The target was the thiol:disulfide interchange protein DsbD N-terminal domain-containing protein from Streptomycetaceae.

Target sequence: MRTHRRRRRSAPAWSCSWAWVAATVVALGGCGSTRETASAPAPPTASVTASGVTVTAVLRLPHDGRRELEVTFAPQPGFHIYGVDLPEGGVDGLGIPTRIGVRGDLAADGTPATGSSTRLLRLTGLATELPVYPDGPVMFTLPVRRTGGHRAEVVVTYGACSANACLKPEVDKAIPLDLR

Starting minibinder: QTILEQAKGMSEDEFEEFAKEELKEAGLPPDEKLSAFLQYNKGLPLEKIKKNFARFIKAVKKNQ

The two are predicted to dock like this:
């Protein structure tokens, strides 16, 4: 009635399991030493997608004592963003200006520049014309200076529209950027 | 009295009817022009839309 204690099942299985684990460790030992090649460090980068636009910020490596923050706005297909020179209230109460700034451990050292040109887009059913960048990614550079730390924010404003729809604008949206 | 002062406190539906009357008085097709204007203001708070409409109507009247 009390002699049903059996201890024979648990001990032998553990010996086999440990042998298998030891064999896999030997197989991995040679792979780790060749993966760490010396190369230039990747530049600090951050990316966010919000309101139909992917915003990618890259702090370019210093060149000739200068630093530039590269900011690319990539609207979803068929959408565009507005020119940087648009007034705060837009033209005739229409449009959201594209703006780029920094705060924290970066300071702006100039104004944003781009190789992209705007065109005047007449709004459907309206007489108003707004400066828009071409569809697809728009890249800006902003001269910047580091101020001593490694924590910055890229601050952006944008609104994306198509011919027949506008997405929610982003106003003073902060994108954390680790400068390390 | 300004457009923005007249629109103060209006609901969305009240503002749309008001905006149609303003467009009609400006000699524009109210349904077509309001629809186009609202498309480019989609997703904005109602009070921002009212401010933008006041600018829009002022610009329309200036160009007539």
């Amino acid at each position: 009635m009390r002699t049903h204690r059996r201890r024979r099942r648990s001990a032998p299985a553990w010996s086999c399991s440990w042998a298998w684990v030891a064999a896999t460790v030997v197989a991995l030992g040679g792979c780790g030493s060749t993966r760490e090649t010396a190369s230039a460090p990747a530049p600090p980068t951050a990316s966010v997608t919000a309101s139909g636009v992917t915003v990618t910020a890259v702090l370019r490596l210093p060149h000739d004592g200068r630093r530039e923050l590269e900011v690319t706005f990539a609207p979803q297909p068929g959408f565009h963003i507005y020119g940087v020179d648009l007034p705060e209230g837009g033209v005739d109460g229409l449009g959201i200006p594209t703006r780029i700034g920094v705060r924290g451990d970066l300071a702006a050292d100039g104004t944003p520049a781009t190789g992209s040109s705007t065109r005047l887009l007449r709004l459907t059913g309206l007489a108003t014309e707004l400066p828009v960048y071409p569809d697809g990614p728009v890249m800006f550079t902003l001269p910047v200076r580091r101020t001593g730390g490694h924590r910055a924010e890229v601050v952006v404003t944008y609104g994306a529209c198509s011919a027949n729809a506008c997405l929610k604008p982003e106003v003073d949206k902060a994108i954390p950027l680790d400068l390390r | 009295q300004t457009i923005l002062e007249q629109a103060k406190g209006m609901s969305e539906d009240e503002f749309e009817e008001f905006a149609k009357e303003e467009l009609k008085e400006a000699g524009l097709p109210p349904d077509e022009k309001l629809s186009a204007f609202l498309q480019y203001n989609k997703g904005l708070p109602l009070e921002k839309i009212k401010k933008n409409f006041a600018r829009f109507i002022k610009a329309v009247k200036k160009n007539q």

Every structure and outcome here is a computed prediction, and none has been checked by experiment.

We began with Q39K, which was predicted to destabilize the complex. In the binder's third helix, Gln39 had rested against the target's Asn164 and hydrogen-bonded to its backbone. The lysine variant could not be placed reliably on the target, so we had no new contacts to interpret. The starting design remained our baseline.

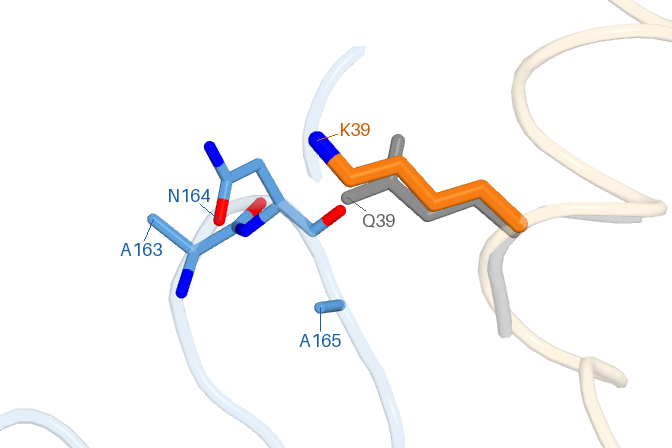
Q39K, overlaid on the earlier design's pose near Ala163, Asn164 and Ala165, with the old side chain gray, the new one orange and target residues blue. Here and below, any dashes link polar atoms that lie close in one sampled model; some don't hold up in repeat predictions, and the text doesn't count them.

The next step, K42V, outperformed the baseline in silico and was kept. In the loop after helix 3, Lys42 had only grazed the target's Cys166 and Leu167, and valine was similarly peripheral, also brushing Lys168 and Pro169. Elsewhere, the binder's Phe56 gained a backbone-to-backbone hydrogen bond with the target's Asp92, so the benefit may have been indirect.

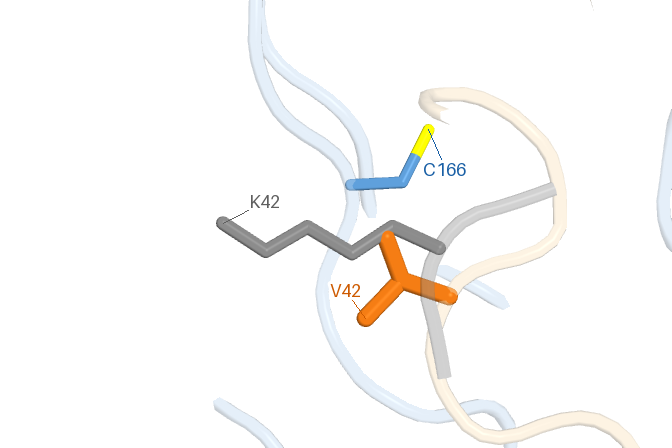
K42V beside the target's Cys166.

With N41Q, predicted binding was stronger. Asn41, in helix 3, had hardly reached the target's Leu94, whereas glutamine, one methylene longer, hydrogen-bonded to the backbone of Gly93. The binder's Tyr40 also settled against Leu94 and Cys161, and its Arg55 against Asp92. The extra reach plausibly drew the surfaces together, and Gln41 joined the baseline.

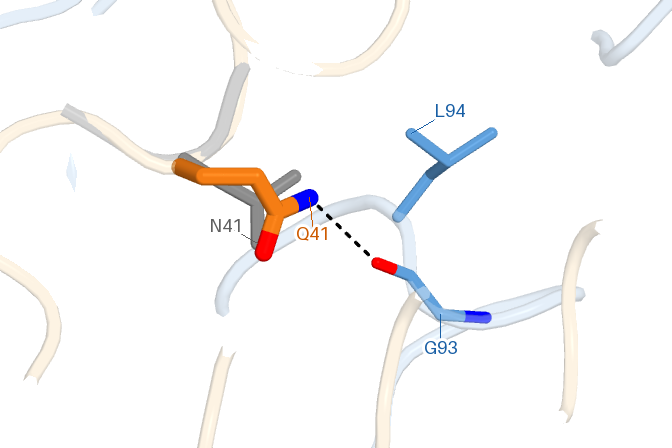
N41Q with the target's Gly93 and Leu94.

Moving to helix 4, A59F was predicted to destabilize the complex severely. Ala59 had sat against the target's Asp92; phenylalanine kept that contact and added Ala127. Why did more contact not help? Perhaps a bulky, nonpolar ring was a poor neighbor for a carboxylate in limited space. We stayed with alanine.

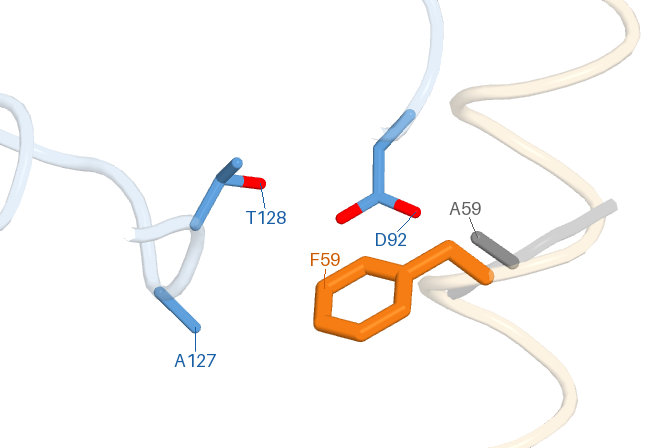
A59F near the target's Asp92, Ala127 and Thr128.

One turn along that helix, N63R was predicted to stabilize the complex. Asn63 had no lasting contact with the target. Arginine, long and positively charged, formed a salt bridge with Asp92 and lay against Ala127. That charge pairing was the likely source of the gain, and the substitution was carried forward.

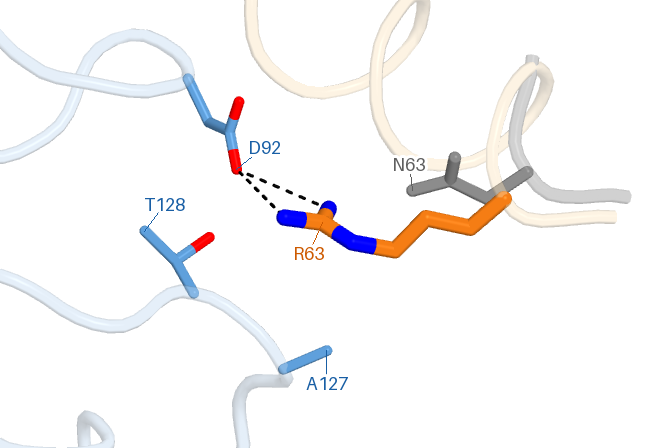
N63R with the target's Asp92, Ala127 and Thr128.

We then came to A26L/Q39K, which outperformed the baseline in silico and replaced it. Position 26, in helix 2, stayed away from the target with either side chain. Gln39 by now only skimmed the target's loop from Ala163 to Cys166, but Lys39 hydrogen-bonded to the backbone of Ser162 and Ala163 and lay along Asn164, Ala165 and Cys166.

A lysine amine suits exposed backbone carbonyls, yet this same substitution had hurt the starting design. Leu26, the intervening changes or both may have made the difference, so neither member of the pair could take sole credit.

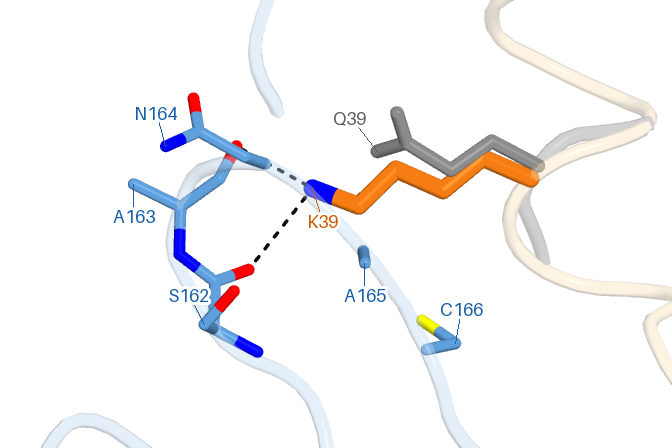
Q39K along the target's loop from Ser162 to Cys166.

For F56L, predicted binding was much weaker. Phe56, in helix 4, had touched both Leu94 and Leu126 of the target. Leucine retained Leu126 and the backbone bond to Asp92 but lost Leu94, although the binder's Arg55 picked up contact with Asp92. The ring seemed necessary to span the two leucines, and it stayed.

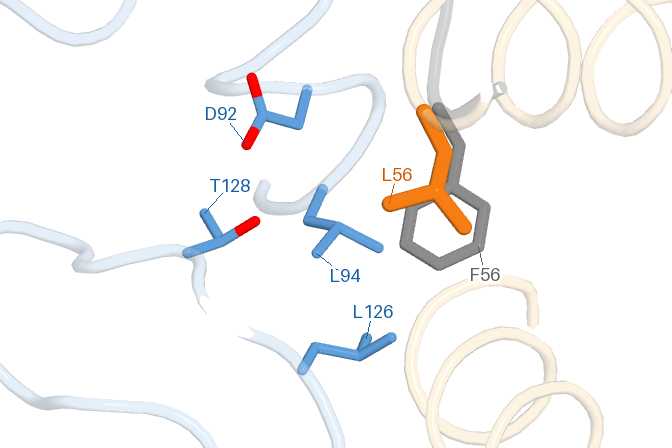
F56L among the target's Asp92, Leu94, Leu126 and Thr128.

The reversion R63N underperformed in silico. Going back to the short, neutral amide removed both the salt bridge to the target's Asp92 and the contact with Ala127. This supported our earlier reading of the arginine, which we retained.

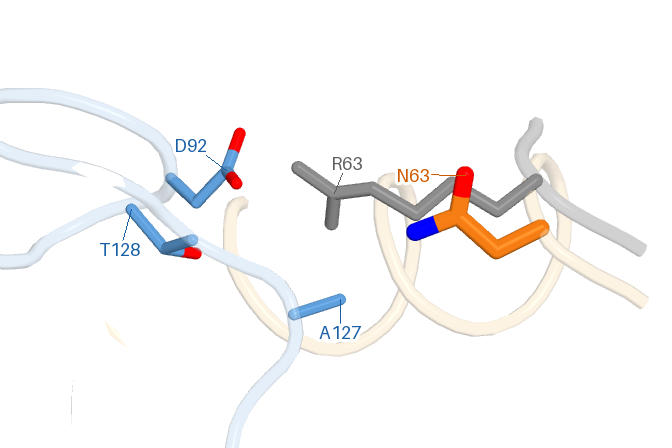
R63N near the target's Asp92, Ala127 and Thr128.

K33Q/L44I left predicted binding essentially unchanged. In helix 3, glutamine hydrogen-bonded to the backbone of the target's Gly125 just as lysine had, suggesting that this bond needed no charge. In the loop, Leu44 had rested on Pro169, while isoleucine only brushed Pro169 and Ile96. The binder's Lys39 also lost its hold on Ser162, Ala163 and Asn164, with no evident net cost. The baseline stood.

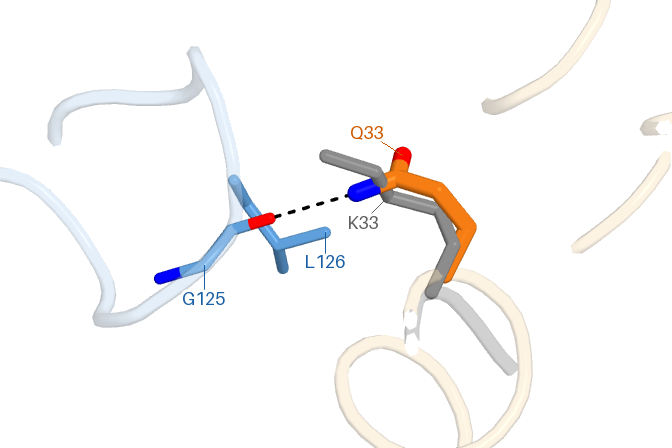
K33Q beside the target's Gly125 and Leu126.

The step to F56V underperformed by a wide margin in silico. Where phenylalanine had bridged the target's Leu94 and Leu126, the valine variant gave no trustworthy binding geometry. Valine is smaller still than leucine, so both results fitted a need for a large hydrophobic side chain. Phe56 remained.

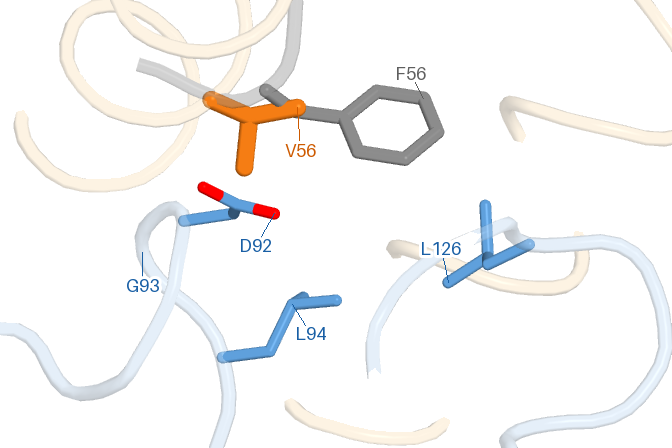
F56V with the target's Asp92, Gly93, Leu94 and Leu126.

Next door, R55A made little difference to predicted binding. Arg55 had leaned on the target's Gly93 without forming a salt bridge, and alanine made only glancing contact with Asp92 and Gly93. The long side chain apparently contributed little, but with nothing gained we kept the baseline.

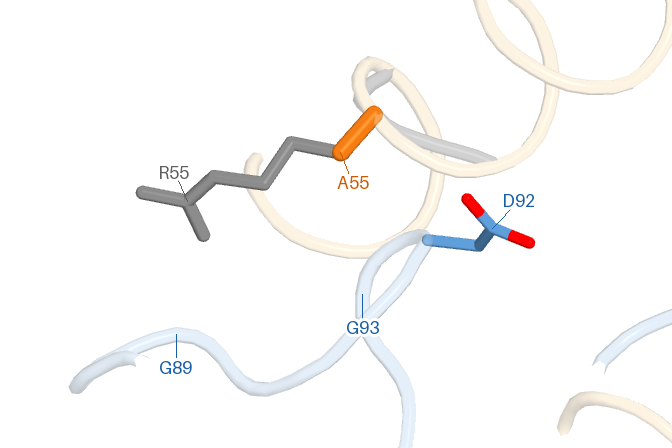
R55A near the target's Gly89, Asp92 and Gly93.

Back in helix 3, Y40W/Q41L was predicted to destabilize the complex greatly. Tyr40 had nestled among the target's Leu94, Leu123, Leu126, Cys161 and Cys166. Tryptophan lost Leu126 while adding Asn164 and Thr124, including a hydrogen bond to the threonine's backbone. Leu41 touched Leu94, but its hydrocarbon side chain could not replace glutamine's bond to Gly93.

The binder's Phe56 gained packing against Asp92, while its Lys39 let go of Ser162, Ala163 and Cys166. The larger ring, the missing amide or both could have been responsible, and the pair was dropped.

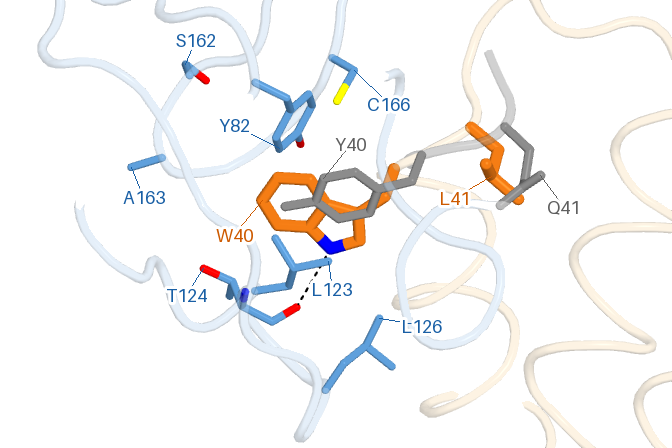
Y40W/Q41L with target residues including Tyr82, Leu123, Thr124, Leu126 and Cys166.

Predicted binding was far weaker with A36F/R63Q. Ala36, in helix 3, had fitted against the target's Leu126, and phenylalanine reached Leu123 as well. Gln63 touched Leu126 and bonded to the backbone of Ala127, but gave up the Asp92 salt bridge.

Although Arg55 gained contact with Asp92, the binder's Lys33, Phe37 and Tyr40 parted from Gly125, Leu94 and Leu126, respectively. The new ring may have wedged helix 3 away, compounding the lost charge. Neither substitution was kept.

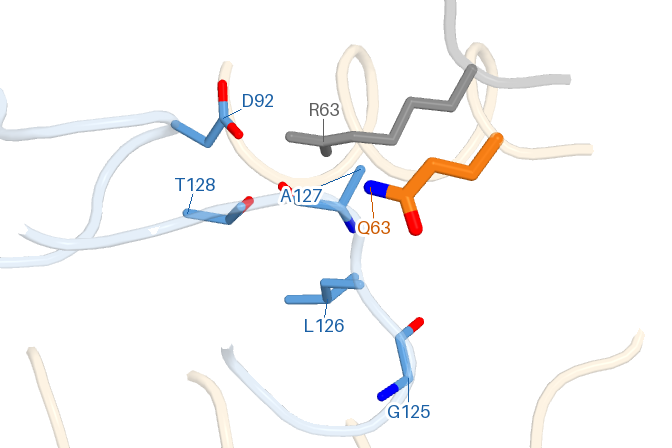
R63Q near the target's Asp92, Leu126 and Ala127.

F37Y/L44I underperformed heavily in silico and was set aside. Tyr37, in helix 3, still met the target's Leu94, and Ile44 still met Pro169. The binder's Lys39 traded its contacts with Ser162, Ala163 and Asn164 for a backbone bond to Cys166, while Tyr40 gained bonds to the backbone of Thr124 and Ala163.

These contacts did not readily explain so large a loss. Since L44I had been tolerated in another pairing, a polar hydroxyl in a hydrophobic spot was a plausible cause, though F37Y was never tested alone.

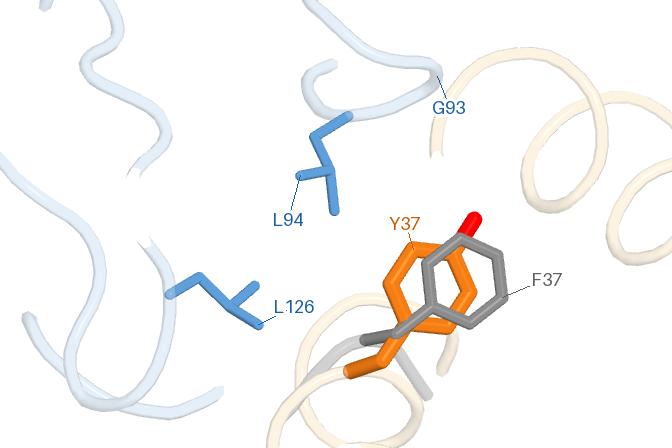
F37Y with the target's Gly93, Leu94 and Leu126.

With L44Y, predicted binding was about level with the baseline. Tyrosine rested on the target's Pro169 as leucine had, suggesting that this loop position had room for a ring but gained nothing from it. Leu44 stayed.

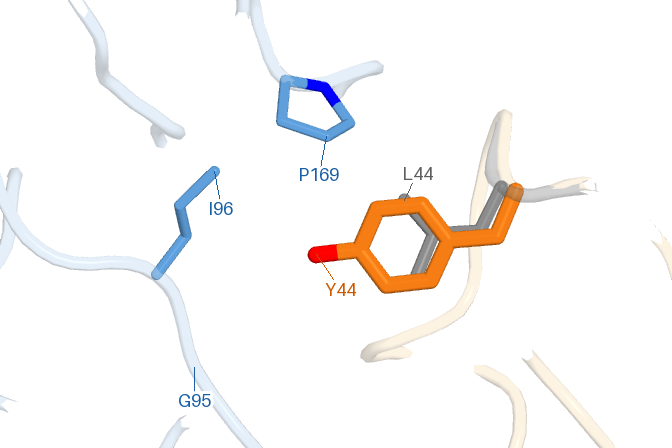
L44Y near the target's Gly95, Ile96 and Pro169.

The best design overall therefore carried A26L/Q39K/N41Q/K42V/N63R. It far outperformed the start in silico, and its interface was predicted with confidence.

Final sequence: QTILEQAKGMSEDEFEEFAKEELKELGLPPDEKLSAFLKYQVGLPLEKIKKNFARFIKAVKKRQ

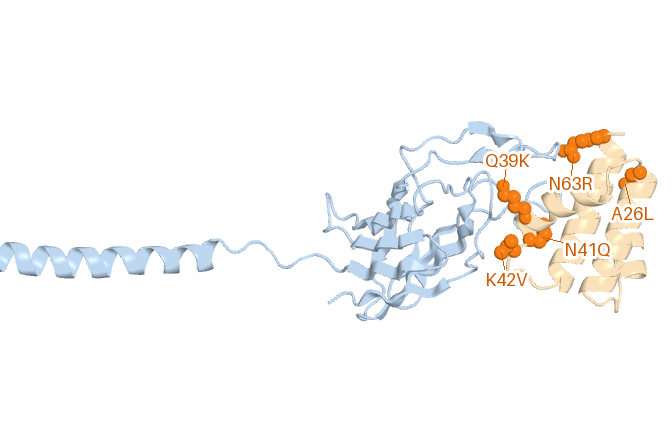
The final complex, with the target pale blue, the binder pale orange and side chains that differ from the start as orange spheres.

So what did this target want? The predictions favored covering its Leu94 and Leu126 with the binder's Phe37, Tyr40 and Phe56, flanked by small alanines at 36 and 59. Around that core, they favored long polar side chains reaching the target's backbone: lysine or glutamine at 33 for Gly125, glutamine at 41 for Gly93 and, in the improved background with Leu26, lysine at 39 for Ser162 and Ala163. Arginine at 63 supplied a partner for Asp92, and valine was preferred to lysine at 42, while positions 44 and 55 were more forgiving.

The predictions argued against shrinking Phe56, placing a ring at 59 or removing the charge at 63. Less certainly, because these substitutions came in pairs, they disfavored bulkier residues at 36 and 40, a hydroxyl at 37 and a nonpolar side chain at 41.